Client: The target is a MarR family transcriptional regulator from Methanobacteriales.

Target sequence: MDKELLIQVTEEMYLLFPLFKNKLFKHKKSLKHNSMPHSYFHVLKVLKKRGPLPMSEIGRKVCISKSNMTSLIDKLVQNGLTERIPDQNDRRVINIALTEKGNQLIEDWHSHSNQQIMKKLSSISDEDMETLHKSLKNIRTILNKMDES

Starting minibinder: SEEEEEVREIARNFVRRMQDDLDAEYAGLEDSEDYLEDRYFMLAAIRFFLKVLSVLSGVRLRFRDFV

The predicted pose of the binder on its target:
């Protein structure tokens, strides 16, 4: 293991993630369709990717306290975005699942978010866009290799 | 092993820096929507970093052990 290279990669990642957040993924609040907090969409994303899960599992994946998770889930159910369903294998377990309305909402959010990212990227030069494309492709290639170990 | 513990210390330092930056930005505002969104992004960054470090070092690094 080359320790110096590992430290250099670590530092680049530490510097890179705030830039991604602030430049590409963080959107102005006025672009939201309704007043639903952004944090609620993270729960919907987890359920979209993983299917129905107990509240405790969702809380671990989004790292929200148990009390905040209960309030968040109650609001999602109240808005018809998720529902509580019994687990197929253990009736004592209650899973949270997306409704059709919830699934549609997260898909619309993804489409809107992608449009906002494209707007932000439209301000960079063609030369910088080509460089960004190559860099992202290299990162993706390396990440795909990591799942083989 | 001593080499394995060194890798875990690198991981702990990365996680601590990310958490400290978030806490400094939002001191006293931990229930705001902006804090919760930034925290979610921070957690995603930590998951990605630990996966990369685990592959590069050969040391198993579980997210729950650091967060």
């Amino acid at each position: 293991m080359d320790k110096e290279l590992l430290i250099q990669v670590t530092e680049e990642m530490y510097l890179l993630f705030p830039l991604f957040k602030n430049k590409l993924f963080k959107h102005k609040k006025s672009l939201k369709h309704n007043s639903m907090p952004h944090s609620y969409f993270h729960v919907l994303k987890v359920l979209k990717k993983r299917g129905p899960l107990p509240m405790s599992e969702i809380g671990r994946k989004v790292c929200i306290s148990k009390s905040n998770m209960t309030s968040l889930i109650d609001k999602l159910v109240q808005n018809g975005l998720t529902e509580r369903i019994p687990d197929q294998n253990d009736r004592r377990v209650i899973n949270i699942a997306l409704t059709e309305k919830g699934n549609q909402l997260i898909e619309d959010w993804h489409s809107h978010s992608n449009q906002q990212i494209m707007k932000k990227l439209s301000s960079i030069s063609d030369e910088d866009m080509e460089t960004l494309h190559k860099s992202l492709k290299n990162i993706r290639t390396i990440l795909n290799k990591m799942d083989e170990s | 092993s001593e080499e394995e513990e060194e890798v875990r210390e690198i991981a702990r330092n990365f996680v601590r820096r990310m958490q400290d930056d978030l806490d400094a930005e939002y001191a006293g505002l931990e229930d705001s929507e902006d804090y919760l969104e930034d925290r979610y992004f921070m957690l995603a960054a930590i998951r990605f970093f630990l996966k990369v470090l685990s592959v590069l070092s050969g040391v198993r690094l579980r997210f729950r052990d650091f967060v």

Consultant: All structures and binding effects discussed here come from computed models of the complex, not from measurements.

Client: What does L53M do in the binder's second helix?

Consultant: It is predicted to be helpful, and it is carried forward. Both leucine and methionine rest against the target's Leu6, so the contacts alone don't explain the gain. The flexible, unbranched methionine may simply fit there more comfortably.

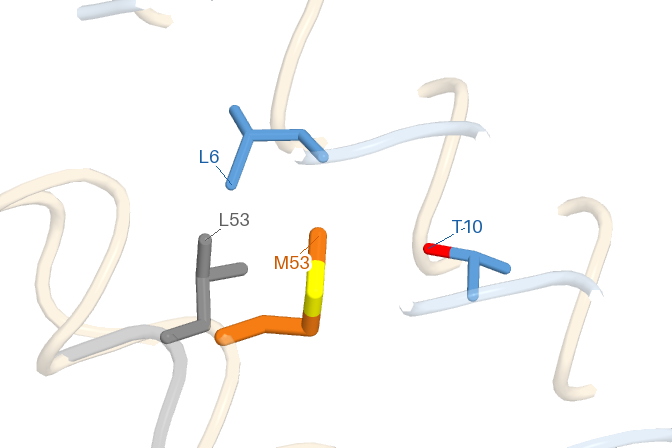
L53M beside target Leu6 and Thr10, with the old side chain gray, the new one orange and target residues blue. The close-ups each come from a single predicted structure, whose polar contacts are dashed; the text counts only contacts that most of the models share.

Client: And adding F41Y, in the same helix?

Consultant: Predicted binding is much stronger, so this mutant becomes the best design so far. Phe41 lies against target Phe17, Phe20, Lys21 and Phe25. Tyrosine gives up the first two, reaches Lys26 and hydrogen bonds to the Phe25 backbone, which plausibly anchors the ring. Nearby, binder Arg39 gains a hydrogen bond to the target's Val62 backbone, and binder Tyr40 trades its Val62 contact for a hydrogen bond to Lys45.

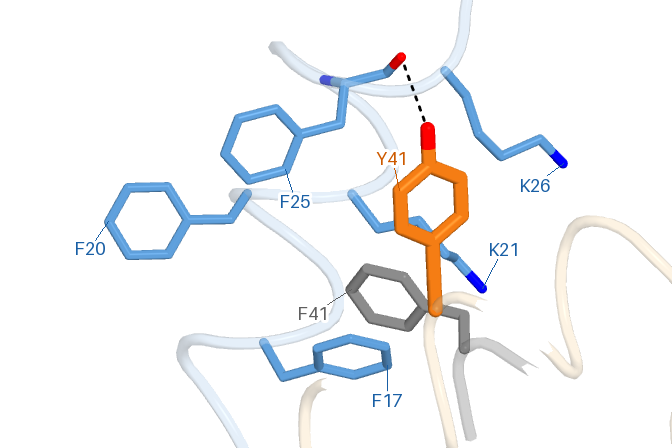
F41Y with target Phe17, Phe20, Lys21, Phe25 and Lys26.

Client: What about M53K?

Consultant: It scores far below the best design so far, and Met53 stays. The binder can no longer be placed reliably on the target. Methionine touches the target's Leu6, and a charged amine is probably costly beside that hydrocarbon side chain.

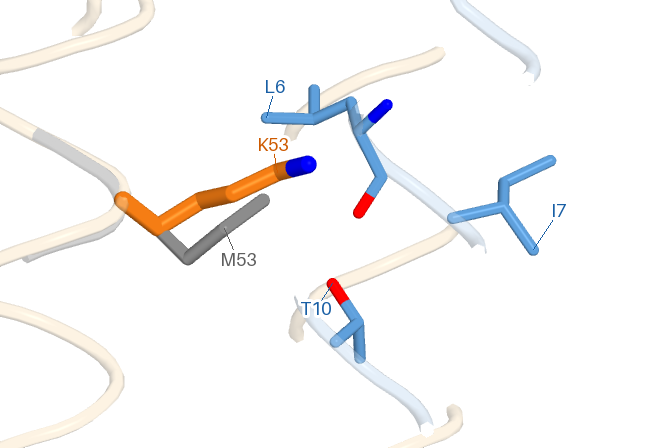
M53K laid onto the earlier design's pose, with target Leu6, Ile7 and Thr10.

Client: How does D34G fare, early in the second helix?

Consultant: It is expected to hurt. Asp34 only grazes the target's Lys29, and glycine has no consistent partner. Glycine may loosen the helix, and removing a negative charge near a lysine could add to the cost.

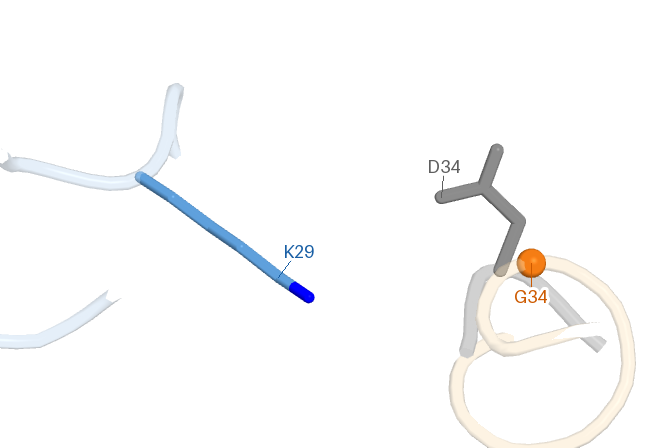
D34G near target Lys29.

Client: What happens with A45L, midway along that helix?

Consultant: Predicted affinity decreases sharply. Ala45 sits against the target's Phe17, whereas the leucine mutant has no trustworthy bound arrangement. The likely reading is that a methyl group fits here and a larger side chain crowds the ring.

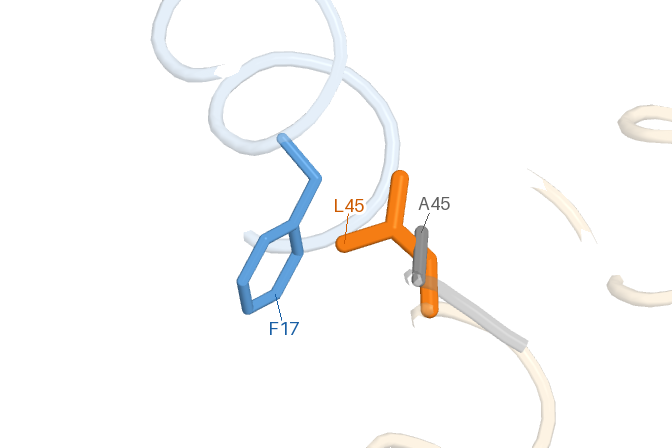
A45L beside target Phe17.

Client: And D21M, in the first helix?

Consultant: It is predicted to be very harmful. Asp21 touches the target's Tyr14 and hydrogen bonds to it. Methionine spreads across Tyr14, Phe17 and Pro18 but loses that bond, while binder Glu33 and Arg39 lose bonds to the backbone of target His38 and Val62. The added nonpolar contact apparently cannot replace these polar links.

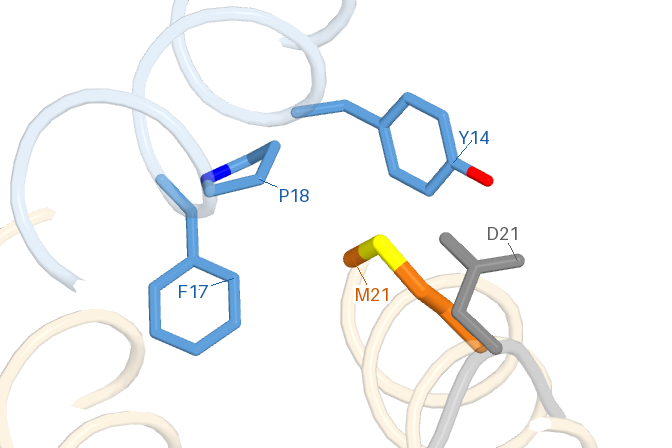
D21M with target Tyr14, Phe17 and Pro18.

Client: What does V55A do, late in the second helix?

Consultant: It is predicted to be harmless, scoring about the same, and Val55 is retained. Either residue contacts the target's Met146, and binder Ile10 picks up a contact with target Leu6. Valine's extra bulk seems dispensable.

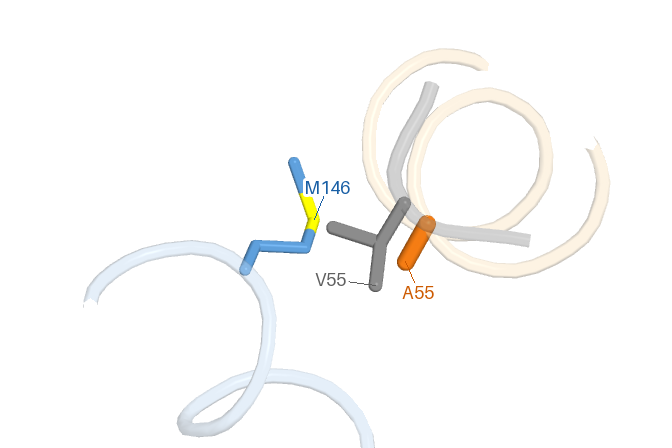
V55A next to target Met146.

Client: How about D21P?

Consultant: Predicted binding is far weaker, and no dependable complex emerges. Proline cannot supply aspartate's hydrogen bond to target Tyr14, and because it lacks a backbone amide hydrogen, it may also distort the first helix.

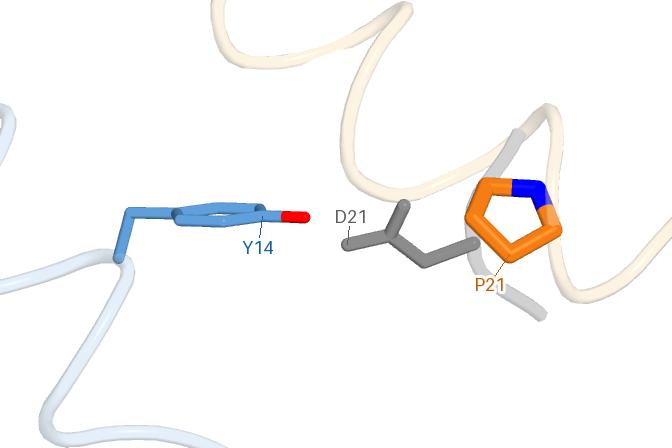
D21P beside target Tyr14.

Client: What about E37L, in the second helix?

Consultant: This mutant scores below the best design so far. Glu37 lies along the target's Lys26 and His38 and forms a salt bridge with Lys32. Leucine keeps the first two contacts but cannot pair with Lys32, suggesting that the charge matters.

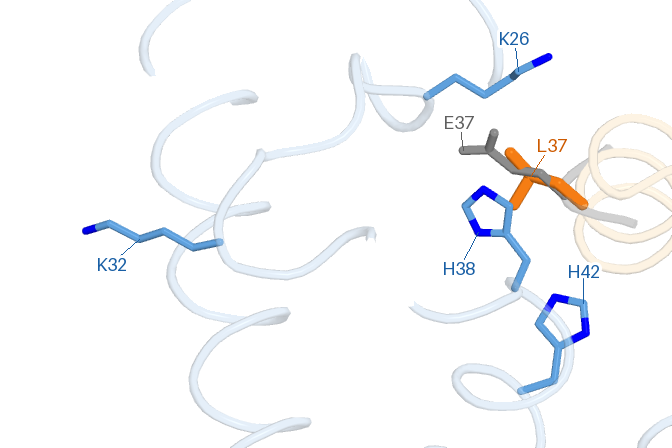
E37L with target Lys26, Lys32, His38 and His42.

Client: And E37D?

Consultant: Predicted affinity decreases here too. Aspartate touches and hydrogen bonds to target His38 but reaches neither Lys26 nor Lys32, and binder Tyr40 loses its hydrogen bond to target Lys45. The charge apparently needs glutamate's extra methylene to put it in range.

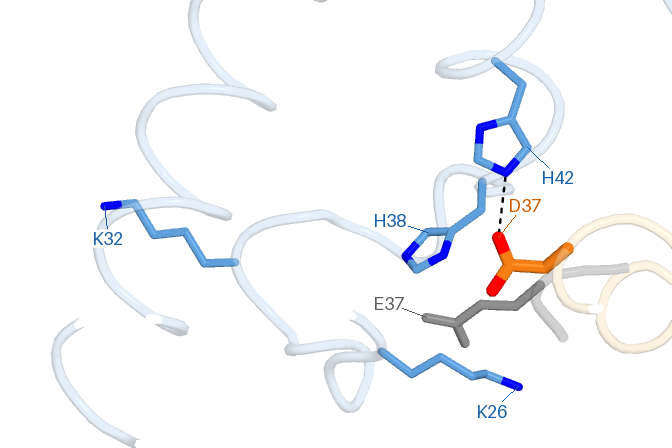
E37D among target Lys26, Lys32, His38 and His42.

Client: What does E37S give?

Consultant: It is expected to hurt badly, so Glu37 stays. Serine retains only the contact with target His38, and binder Tyr40 no longer leans on target Lys45. Lacking both length and charge may be why it suffers more than leucine or aspartate.

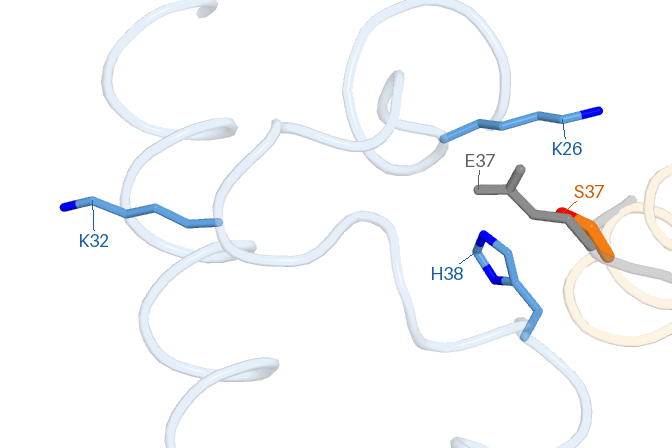
E37S with target Lys26, Lys32 and His38.

Client: How does the double mutation E33D/L36Q fare, early in the second helix?

Consultant: Predicted affinity increases, and both mutations join the best design so far. Glu33 touches the target's Pro37 and hydrogen bonds to the His38 backbone. Asp33 keeps that bond and leaves Pro37 to settle against His38, bonding to its side chain as well. Binder position 36 only brushes target His38 and Ser39, before and after. The extra hydrogen bond is a plausible cause, but neither mutation appears alone, so the credit cannot be assigned.

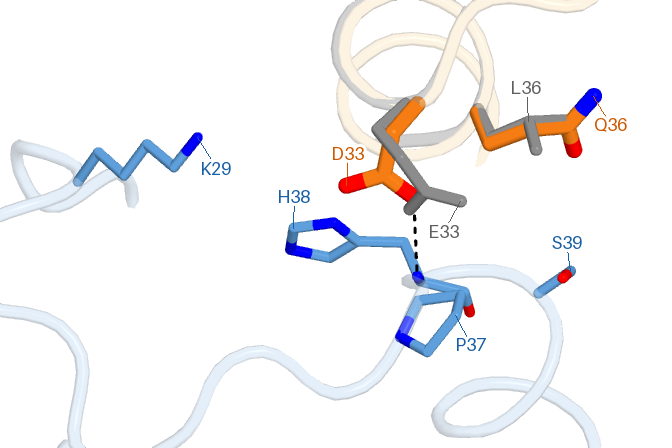
E33D/L36Q with target Lys29, Pro37, His38 and Ser39.

Client: And D38S/R39K, just along the helix?

Consultant: The pair scores far below the best design so far and is dropped. Asp38 forms salt bridges with target Lys21 and Lys26, while serine offers just a hydrogen bond to Lys26. Arg39 rests on target Cys63 and bonds to the backbone of Val62 and Cys63, while lysine keeps only the Cys63 bond. A new salt bridge from binder Glu25 to target Lys21 evidently doesn't compensate. Either mutation, or both, could be responsible.

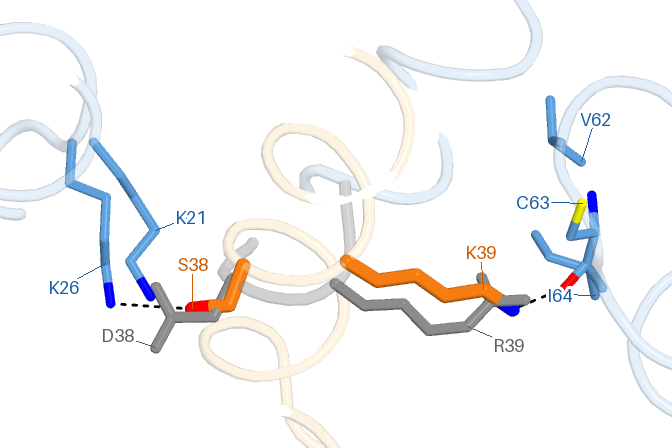
D38S/R39K with target Lys21, Lys26, Val62, Cys63 and Ile64.

Client: What happens with M53I?

Consultant: It is predicted to be harmful. Isoleucine keeps methionine's contact with target Leu6 and adds Thr10 and Met13. However, binder Ile10 and Phe49 lose touch with Thr10, and binder Phe48 with Met13. The branched side chain may win its contacts by displacing its neighbors.

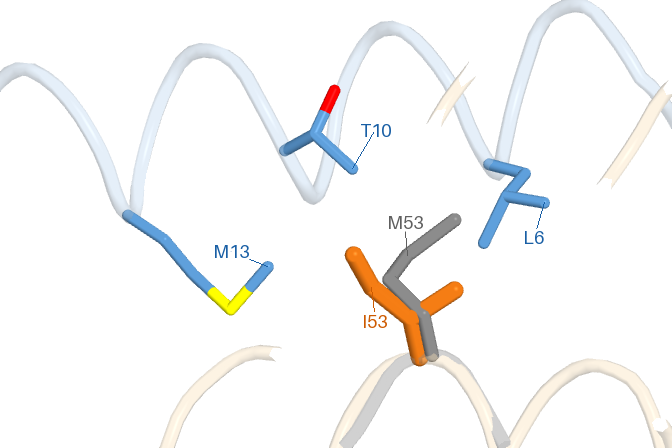
M53I with target Leu6, Thr10 and Met13.

Client: What about F48H, in the second helix?

Consultant: Predicted binding is much weaker. Phe48 nestles among the target's Met13, Phe17 and Leu143, whereas histidine holds no lasting contact. Binder Asp33 also loses its bond to the target's His38 side chain. A smaller, polar ring probably suits this greasy patch poorly.

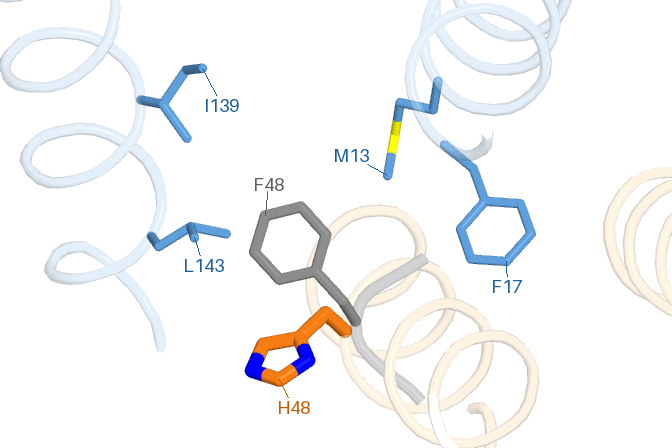
F48H with target Met13, Phe17, Ile139 and Leu143.

Client: And R17L/F48W, which changes both helices?

Consultant: Together they are expected to hurt greatly, leaving the binder's placement uncertain. Arg17 forms a salt bridge with target Glu11 and lies against Tyr14. Leucine cannot make that bridge, and tryptophan may be too large for the space binder Phe48 fills, but the two effects cannot be separated.

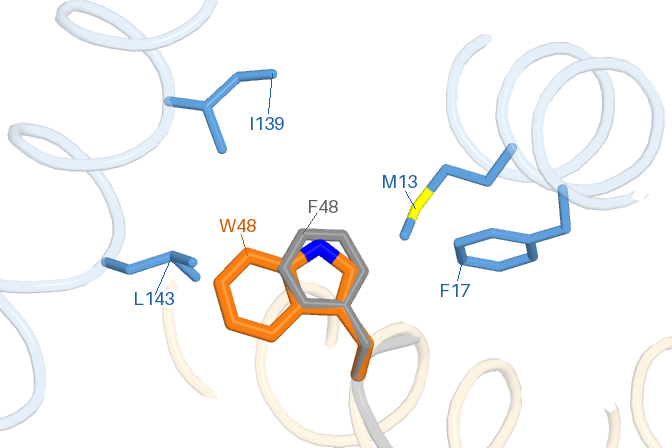
F48W laid onto the earlier design's pose, with target Met13, Phe17, Ile139 and Leu143.

Client: What does A45T do?

Consultant: It scores far below the best design so far, with no convincing bound model. Threonine is smaller than leucine, yet still bulkier than alanine, and it is polar and less suited to a helix. Both mutants point to a tight fit against the target's Phe17.

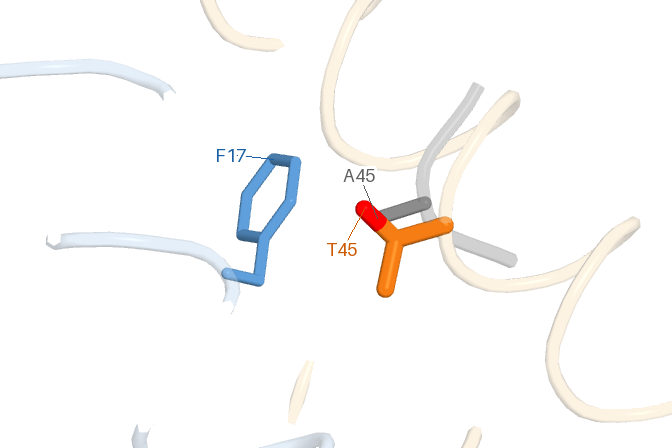
A45T beside target Phe17.

Client: Which design is best overall?

Consultant: The one carrying E33D/L36Q/F41Y/L53M. Its predicted binding is much stronger than the starting design's, and its interface is modelled with confidence.

Final sequence: SEEEEEVREIARNFVRRMQDDLDAEYAGLEDSDDYQEDRYYMLAAIRFFLKVMSVLSGVRLRFRDFV

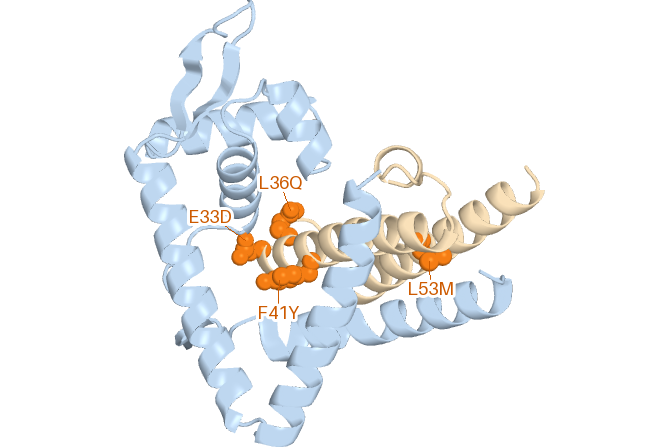
The whole final complex, with the target pale blue, the binder pale orange and side chains that differ from the start as orange spheres.

Client: So what does this target want from a binder?

Consultant: The predictions favor a closely fitted nonpolar face on the second helix: Phe48 among target Met13, Phe17 and Leu143, a small Ala45 against Phe17, and a flexible Met53 at Leu6. At binder position 41 they prefer tyrosine, which can bond to the target's Phe25 backbone, while position 55 tolerates alanine.

They also favor polar groups with suitable reach. Acidic Glu37 and Asp38 meet the target's Lys21, Lys26 and Lys32, Asp21 bonds to its Tyr14, and Asp33, introduced together with Gln36, bonds to its His38. Binder Arg17 and Arg39 engage target Glu11 and the Val62 and Cys63 backbone, respectively, though their importance, like that of Asp38, rests on double mutants.

The predictions argue against extra bulk at binder position 45, lysine or isoleucine at 53, histidine at 48, a shorter or neutral residue at 37, trading the hydrogen bond at 21 for nonpolar contact, and helix breakers such as Pro21 or Gly34.